# Designing a minibinder against a phage gp6-like head-tail connector protein

This site on the phage gp6-like head-tail connector protein from Moraxellaceae mixes exposed leucine, proline and aromatic side chains with charged groups and polar backbone. A binder has to cover the nonpolar surface without burying polar atoms that then lack a partner.

Target sequence: MSLVTLEEVKQHLRYDDDSNDTNLKIYIKAAESAVFRYTDEVHHAEPPEEFKLAVLVCVGFYDKYRNAESDAPVNGNFMPQPVQALLFPYRTPTAV

Starting minibinder, 91 residues: HHFLNLSSGSIEVARRVLRRFRKVVREARKEYSSARAEEILQQAQNLVELFGEDPELFESALRILKEMARLKVFRRNARQIQRILEEAESQ

Predicted starting complex, target first:
Amino acid sequence: MSLVTLEEVKQHLRYDDDSNDTNLKIYIKAAESAVFRYTDEVHHAEPPEEFKLAVLVCVGFYDKYRNAESDAPVNGNFMPQPVQALLFPYRTPTAV
Amino acid sequence: HHFLNLSSGSIEVARRVLRRFRKVVREARKEYSSARAEEILQQAQNLVELFGEDPELFESALRILKEMARLKVFRRNARQIQRILEEAESQ
């Protein structure tokens, strides 16, 4: 299941060809996993649109860091600090 | 500068995030904790960096920091908050 399409990601990152499609698909899955893990789920109904924005931003970080980081995006455990900030209100007991 | 491309729909989503974050800030007054205050400040700084390319969202994030600077729970962070505001507004 995907919160974003490959085309949405490419538009977000301003890619106009297909040369990065395989990597971007991997990043999307890793980013969605990281977002759902950080937010204590809710992935089967209608995730808040804020989660979609968080995934887009997270993929952008993975794409930017791929030359410098070899193991963070693969297992979905790495969440860049700006992405955490988007989701932080949804982790606290009072964030609704 | 952070690489963020926002459509008008994403701007409304970002506004909701900022509203919810402001609620987190106000509720921190109820349970004074230096560790929690530091965590909230770090995340507020991250929002300023994230939204730096959108003037409306950037100003909204800066207003959250200004509100935090007026609250007792963030008193120990007041100089840090002021430095962040000065650096951000000088851009």

All structures and outcomes here come from a structural model, so they are plausible predictions that no experiment has checked. Each round mutates the binder and compares it with the parent, the best design up to that point.

## 1. Phenylalanine 3 to serine

Mutating phenylalanine 3 to serine is predicted to leave the stability of the complex about the same. Phe3, in the binder's N-terminal loop, only grazes target His12, and serine finds no lasting contact. There seems to be little to lose, and the starting design remains the parent.

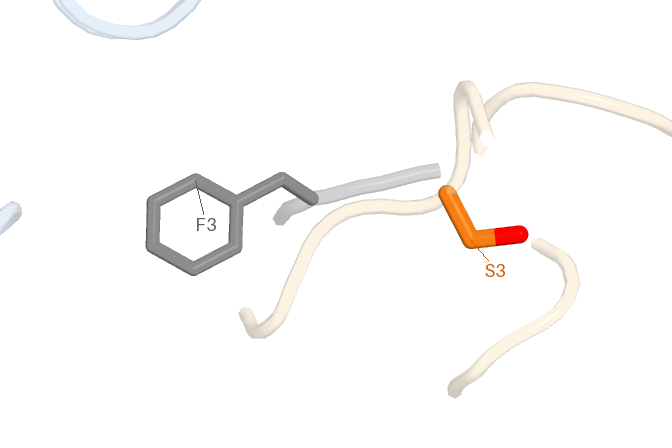
Phenylalanine 3 to serine, with the old binder laid onto the new pose, the old side chain gray and the new one orange; target residues, blue in other close-ups, are too distant to be drawn. These views use one predicted model apiece and draw its polar contacts as dashes; only those that persist from model to model count as bonds in the text.

## 2. Glutamine 43 to asparagine

Changing glutamine 43 to asparagine is predicted to stabilize the complex. On the binder's second helix, Gln43 hydrogen bonds to the backbone of target Ala85 and rests against target Phe88. Asparagine, one methylene shorter, gives up the bond and packs against both residues, while binder Leu47 gains contact with target Leu86. A closer fit may outweigh the lost bond. Asn43 is carried forward.

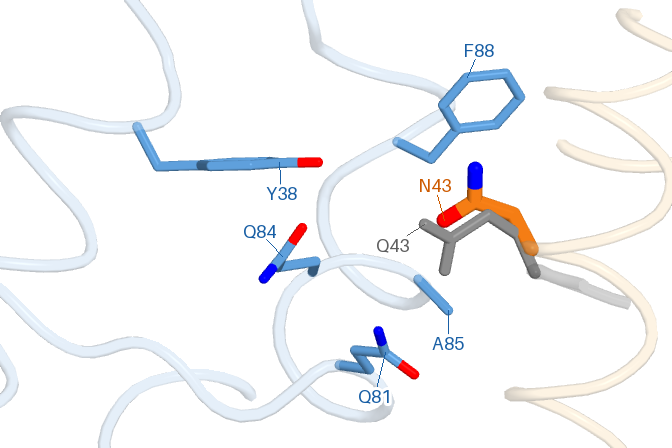
Glutamine 43 to asparagine, with target Gln81, Gln84, Ala85 and Phe88.

## 3. Serine 10 to leucine

The mutation of serine 10 to leucine is predicted to stabilize the complex. Ser10, on the binder's first helix, only brushes target Leu53, whereas leucine lies against target Leu56. A larger nonpolar side chain probably covers this leucine patch better than a small hydroxyl can. Leu10 joins the parent.

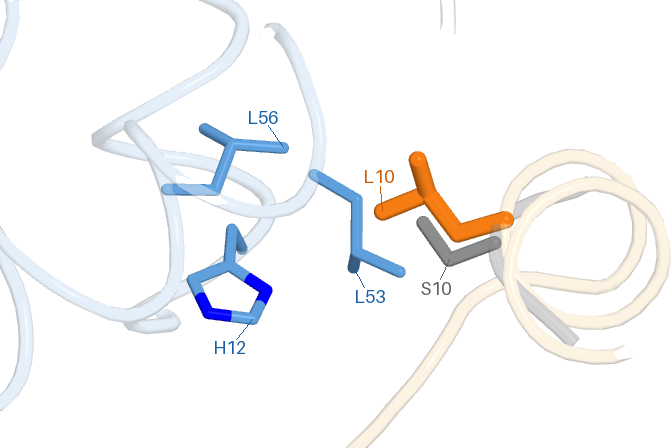
Serine 10 to leucine, with target His12, Leu53 and Leu56.

## 4. Valine 24 to arginine

Predicted stability hardly moves when valine 24 is mutated to arginine. The first-helix valine touches target Pro89. Arginine instead hydrogen bonds to the target backbone at Phe88 and Arg91 and packs against target Phe88 and Pro93, and binder Arg36 also reaches that proline. The added contacts do not explain the flat result, and the parent keeps valine.

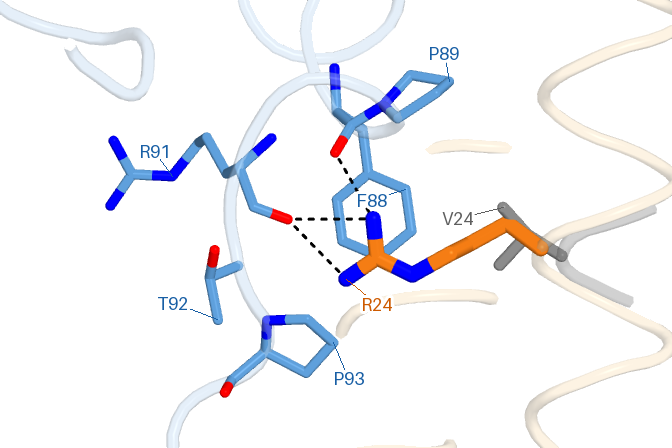
Valine 24 to arginine, with target Phe88, Pro89, Arg91 and Pro93.

## 5. Valine 24 to tryptophan and asparagine 43 to glutamine

Together, valine 24 to tryptophan and asparagine 43 to glutamine are predicted to destabilize the complex greatly. Trp24 meets target Phe88 in place of Pro89. Gln43 regains its bond to the backbone of target Ala85 and trades packing on target Phe88 for Gln84.

Binder Arg20 and Asn46 gain contacts, but binder Phe21 loses target Pro89 and binder Leu47 loses target Leu86. The added bulk may disturb this nonpolar packing, though neither mutation can be blamed alone. Both are dropped.

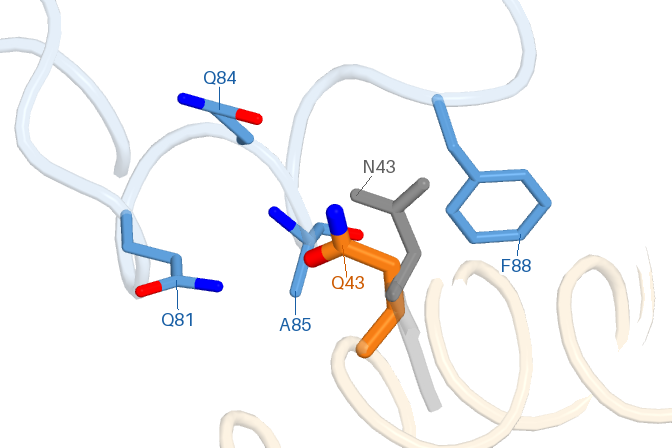
Asparagine 43 to glutamine, with target Gln81, Gln84, Ala85 and Phe88.

## 6. Glutamate 39 to lysine

Changing glutamate 39 to lysine has no clear effect on predicted stability. Both side chains lean on target Phe88 from the second helix, which suggests that the contact relies on their methylene groups more than their charge. The parent stands.

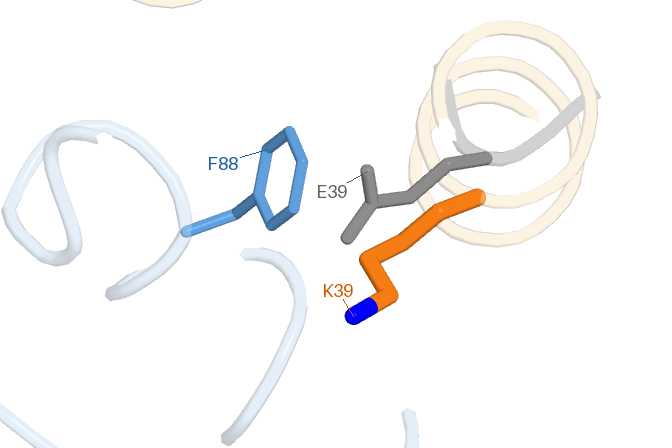
Glutamate 39 to lysine, beside target Phe88.

## 7. Histidine 2 to phenylalanine

With histidine 2 mutated to phenylalanine, the complex is predicted to be about as stable as before. The loop histidine has no persistent partner, while phenylalanine reaches target Val57 and Phe61. Binder Arg20 also gains a salt bridge to target Glu50, and binder Val24 meets target Phe88. The cost of ordering a terminal loop may offset these gains. His2 stays.

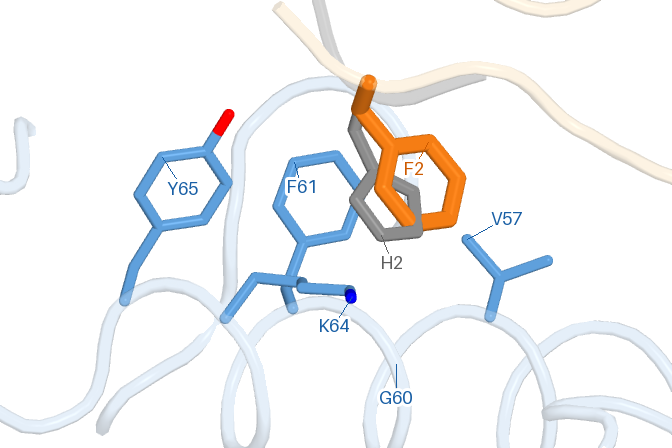
Histidine 2 to phenylalanine, with target Val57, Gly60, Phe61, Lys64 and Tyr65.

## 8. Valine 13 to alanine and glutamate 31 to arginine

Combining valine 13 to alanine with glutamate 31 to arginine is predicted to stabilize the complex. Both sit on the first helix. Ala13 keeps valine's contacts with target Glu49, Glu50 and Leu53, and position 31 has no steady partner in either form. Binder Phe3 gains a backbone hydrogen bond to target His12.

Alanine may fit more easily beside the glutamates, or the charge reversal may act at a distance, but the effects cannot be separated. Both mutations pass to the new parent.

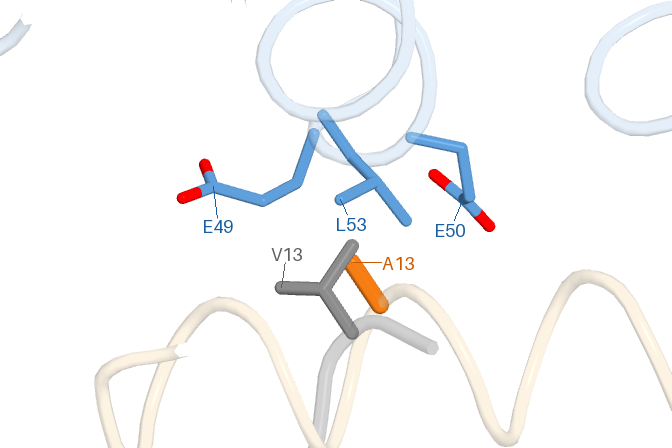
Valine 13 to alanine, with target Glu49, Glu50 and Leu53.

## 9. Arginine 16 to proline and leucine 50 to isoleucine

Mutating arginine 16 to proline and leucine 50 to isoleucine is predicted to destabilize the complex. Binder Arg16 forms a salt bridge with target Glu50, whereas proline only skims target Glu50 and Tyr90. On the second helix, Ile50 retains leucine's packing against target Pro82 and Leu86. Proline is the likelier cause, since it removes a charge pair and can distort the first helix, but it is not tested alone. Neither mutation is kept.

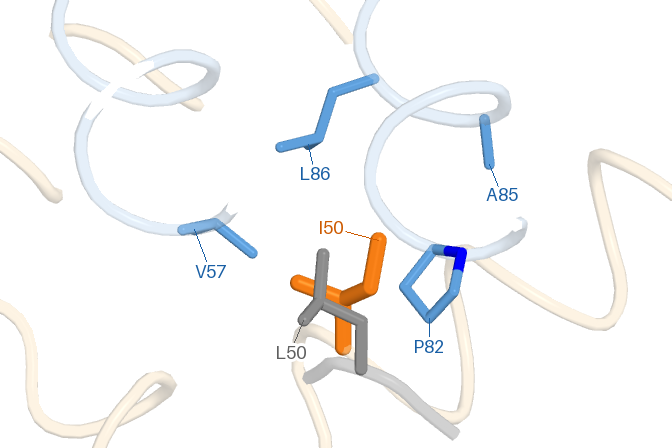
Leucine 50 to isoleucine, with target Val57, Pro82, Ala85 and Leu86.

## 10. Asparagine 43 to glutamine

On its own, asparagine 43 to glutamine is predicted to be roughly neutral for stability. Glutamine exchanges packing on target Ala85 for a bond to its backbone and still touches target Phe88. Asparagine's advantage in round 2 thus seems to depend on the surrounding sequence. The result also casts suspicion on tryptophan in round 5, although that parent differs. Asn43 remains.

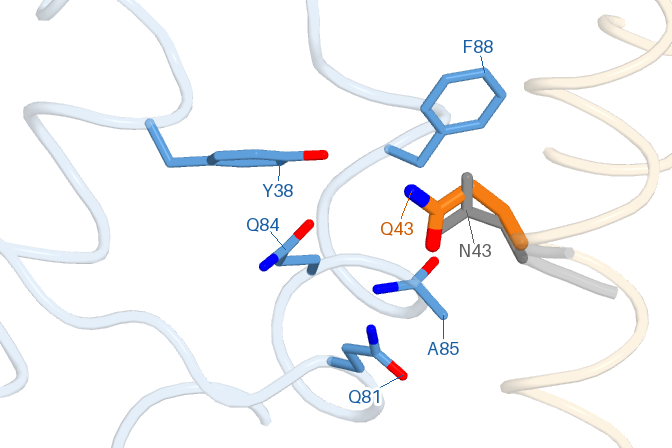
Asparagine 43 to glutamine, with target Tyr38, Gln81, Gln84, Ala85 and Phe88.

## 11. Valine 24 to leucine

Little change in stability is predicted for valine 24 to leucine. The side chain shifts from target Pro89 to target Phe88, apparently swapping one nonpolar contact for another of similar value. The parent is unchanged.

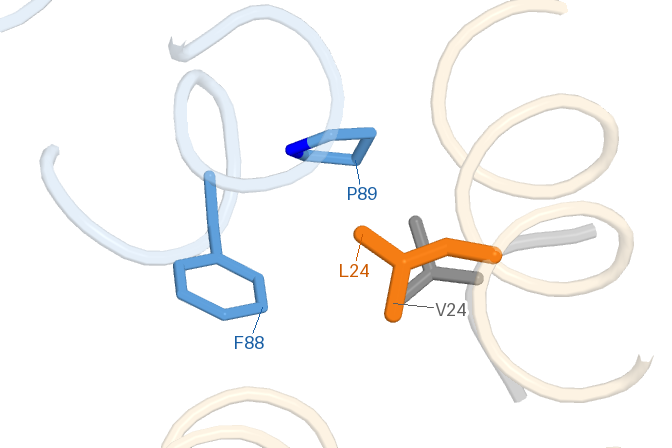
Valine 24 to leucine, with target Phe88 and Pro89.

## 12. Phenylalanine 21 to glutamate

Changing phenylalanine 21 to glutamate is predicted to destabilize the complex severely. From the first helix, Phe21 sets its ring against target Phe88 and Pro89. With glutamate, the binder cannot be placed reliably, so no new contacts can be described. A carboxylate is costly to bury and probably a poor substitute for a ring on this nonpolar surface. Phe21 is retained.

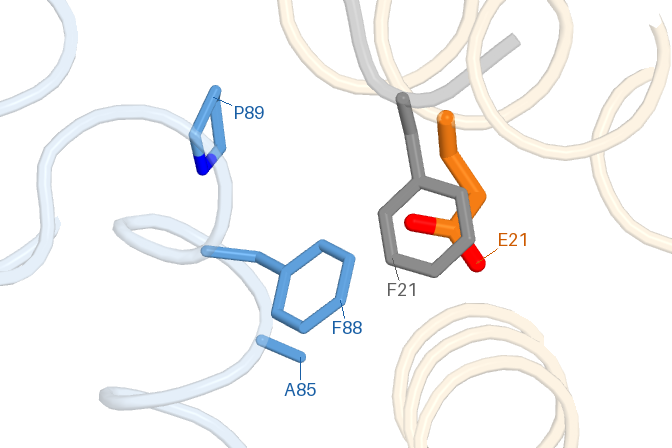
Phenylalanine 21 to glutamate, with target Ala85, Phe88 and Pro89.

## 13. Histidine 1 to tyrosine and valine 17 to serine

Histidine 1 to tyrosine, paired with valine 17 to serine, is predicted to destabilize the complex. Neither terminal residue holds a target contact. Val17, on the first helix, packs against target Glu50 and Leu86, and serine replaces this with a hydrogen bond to the Leu86 backbone. Hydrogen bonds from binder Phe3 to target His12 and from binder Arg20 to target Pro89 disappear. Lost packing at position 17 is a plausible cause, though not an isolated one. The pair is discarded.

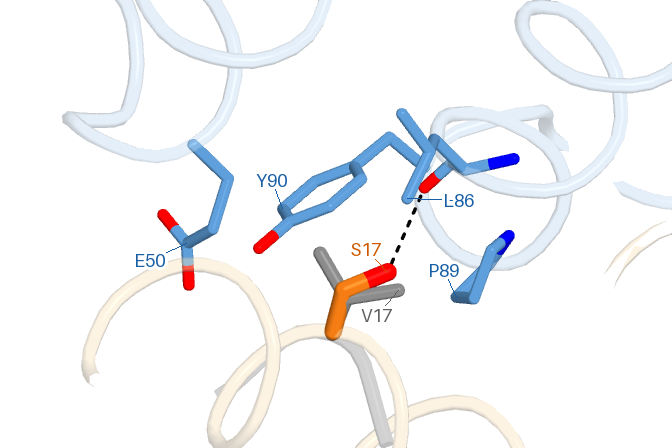
Valine 17 to serine, with target Glu50, Leu86, Pro89 and Tyr90.

## 14. Leucine 47 to tryptophan

Mutating leucine 47 to tryptophan is predicted to destabilize the complex sharply. The second-helix leucine contacts target Ala85 and Leu86, but tryptophan keeps only Ala85. Binder Leu50 also loses target Pro82, and binder Phe3 loses target His12 and Phe61. Such scattered losses suggest that the indole is too large and displaces the binder. Leu47 stays.

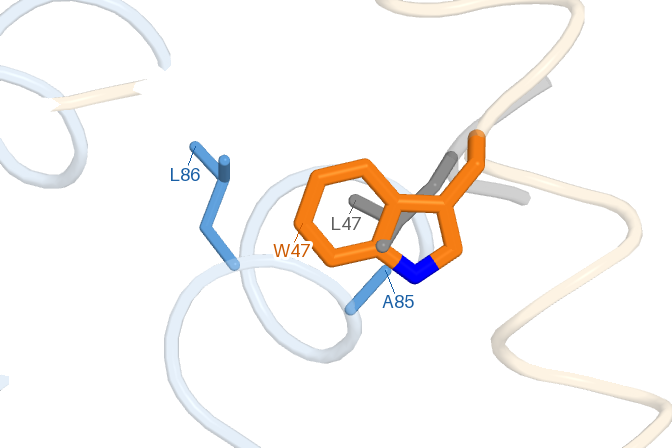
Leucine 47 to tryptophan, with target Ala85 and Leu86.

## 15. Phenylalanine 3 to tyrosine

Phenylalanine 3 to tyrosine leaves predicted stability essentially level. In this parent, Phe3 has its backbone bond to target His12 and lies against target Gly60, Phe61 and Lys64. Tyrosine holds none of these contacts, but binder His2 picks up target Phe61 and binder Leu4 finds target Val57. The loop appears to have several comparable arrangements. The mutation is not adopted.

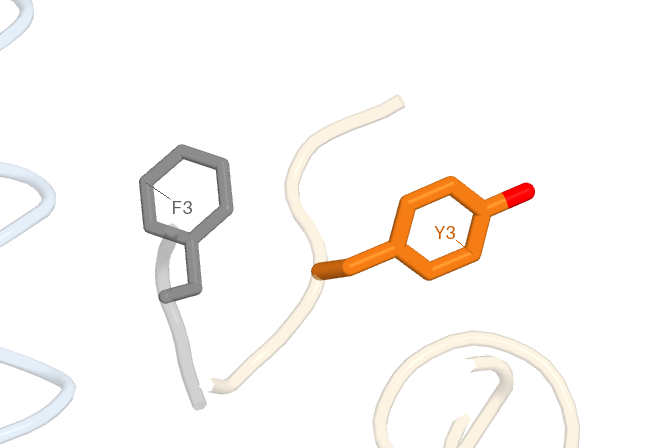
Phenylalanine 3 to tyrosine, with the old binder laid onto the new pose and no target residue near enough to draw.

## 16. Valine 24 to arginine

In the current parent, valine 24 to arginine is predicted to stabilize the complex. Where valine touches only target Pro89, arginine hydrogen bonds to the target backbone at Phe88, Pro89 and Arg91 and packs against target Phe88, Pro89 and Pro93. Binder Arg36 gains target Pro93 too. Arginine suits such a loop because its guanidinium can donate to several carbonyls while its aliphatic stem covers nearby rings.

Unlike in round 4, arginine engages target Pro89, perhaps because the round 8 mutations alter how the helix sits. Arg24 is carried forward.

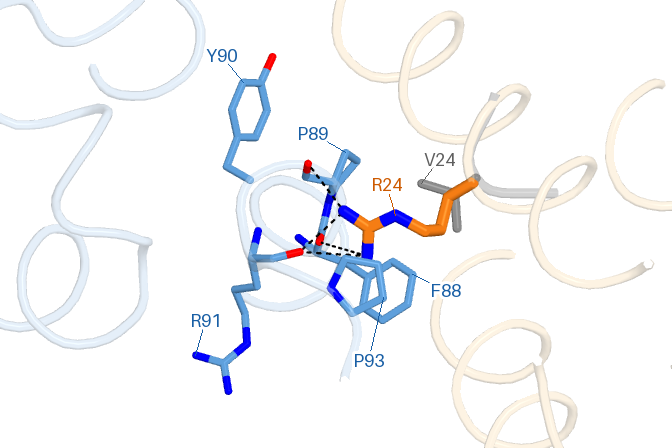
Valine 24 to arginine, with target Phe88, Pro89, Tyr90, Arg91 and Pro93.

## 17. Glutamate 39 to isoleucine

No appreciable shift in stability is predicted for glutamate 39 to isoleucine. Glutamate rests on target Phe88, which isoleucine scarcely reaches. Taken with the lysine result, this suggests that the contact contributes little. The parent keeps Glu39.

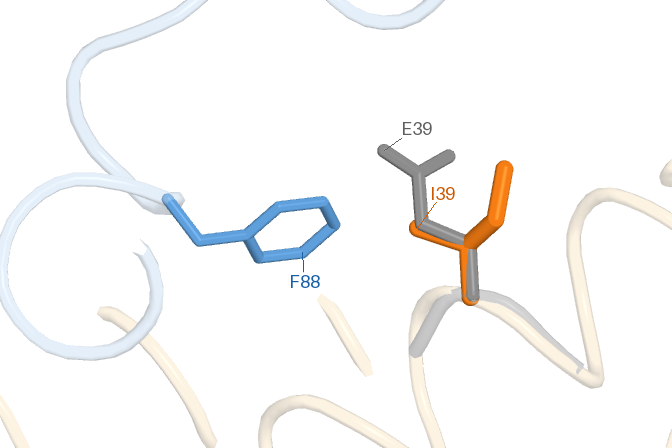
Glutamate 39 to isoleucine, beside target Phe88.

## 18. Glutamine 45 to histidine

Changing glutamine 45 to histidine is predicted neither to stabilize nor to destabilize the complex noticeably. This second-helix position makes no sustained target contact with either side chain, which probably explains the indifference. Gln45 remains.

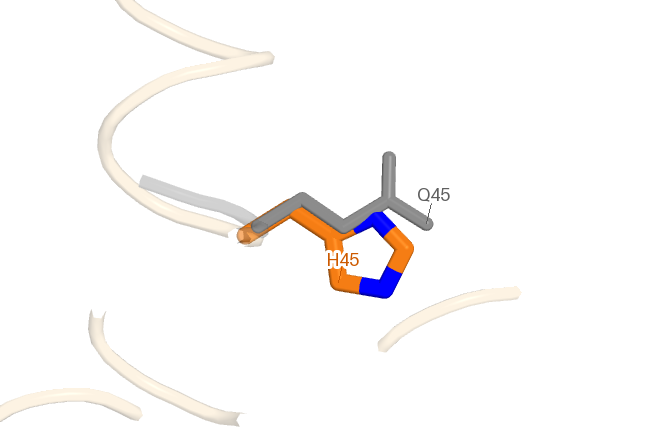
Glutamine 45 to histidine, with no target residue close enough to be drawn.

## 19. Arginine 24 to tyrosine and asparagine 46 to tyrosine

Together, arginine 24 to tyrosine and asparagine 46 to tyrosine are predicted to destabilize the complex. Tyr24 touches only target Phe88 and makes none of arginine's backbone bonds. On the second helix, Tyr46 keeps asparagine's contact with target Gln81, adds a hydrogen bond to it and reaches target Pro82. Binder Leu10 loses target Lys52, and binder Arg36 loses target Pro93. The losses around position 24 probably outweigh the gains at 46, though neither mutation is tested separately. Both are rejected.

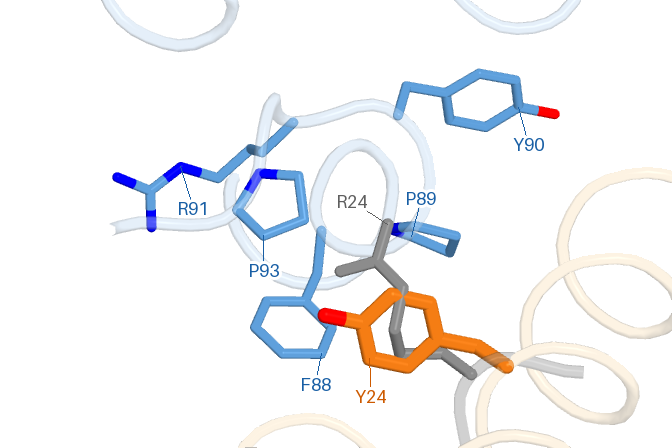
Arginine 24 to tyrosine, with target Phe88, Pro89, Tyr90, Arg91 and Pro93.

## What this target wants from a binder

The best design comes from round 16 and is predicted to form a far more stable complex than the starting binder. It carries serine 10 to leucine, valine 13 to alanine, valine 24 to arginine, glutamate 31 to arginine and glutamine 43 to asparagine.

Final sequence: HHFLNLSSGLIEAARRVLRRFRKRVREARKRYSSARAEEILQNAQNLVELFGEDPELFESALRILKEMARLKVFRRNARQIQRILEEAESQ

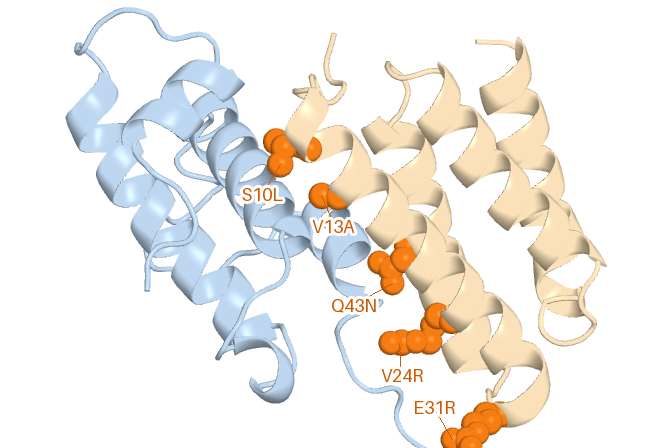
The whole final complex, with the target pale blue, the binder pale orange and side chains that differ from the start as orange spheres.

The predictions favor a closely fitted nonpolar center over target Pro82, Ala85, Leu86, Phe88 and Pro89. The binder supplies it with an aromatic ring at 21 and moderate aliphatic side chains at 17, 47 and 50, supported by the untested Ile40 and Phe51. Leucine at binder position 10 extends the coverage to target Leu53 and Leu56.

Around that center, they favor binder arginines: Arg16 pairs with target Glu50, while Arg20 and Arg24 bond to the target backbone around Pro89. The benefits of Arg24 and the short amide of Asn43 depend on the parent, and the binder's Ala13 and Arg31 are supported only as a pair.

The predictions argue against glutamate at binder position 21 and tryptophan at 47. Paired mutations also count, less firmly, against proline at 16, serine at 17 and large aromatics at 24. The substitutions tried at binder positions 2, 3, 39 and 45 make little predicted difference, even where they add contacts.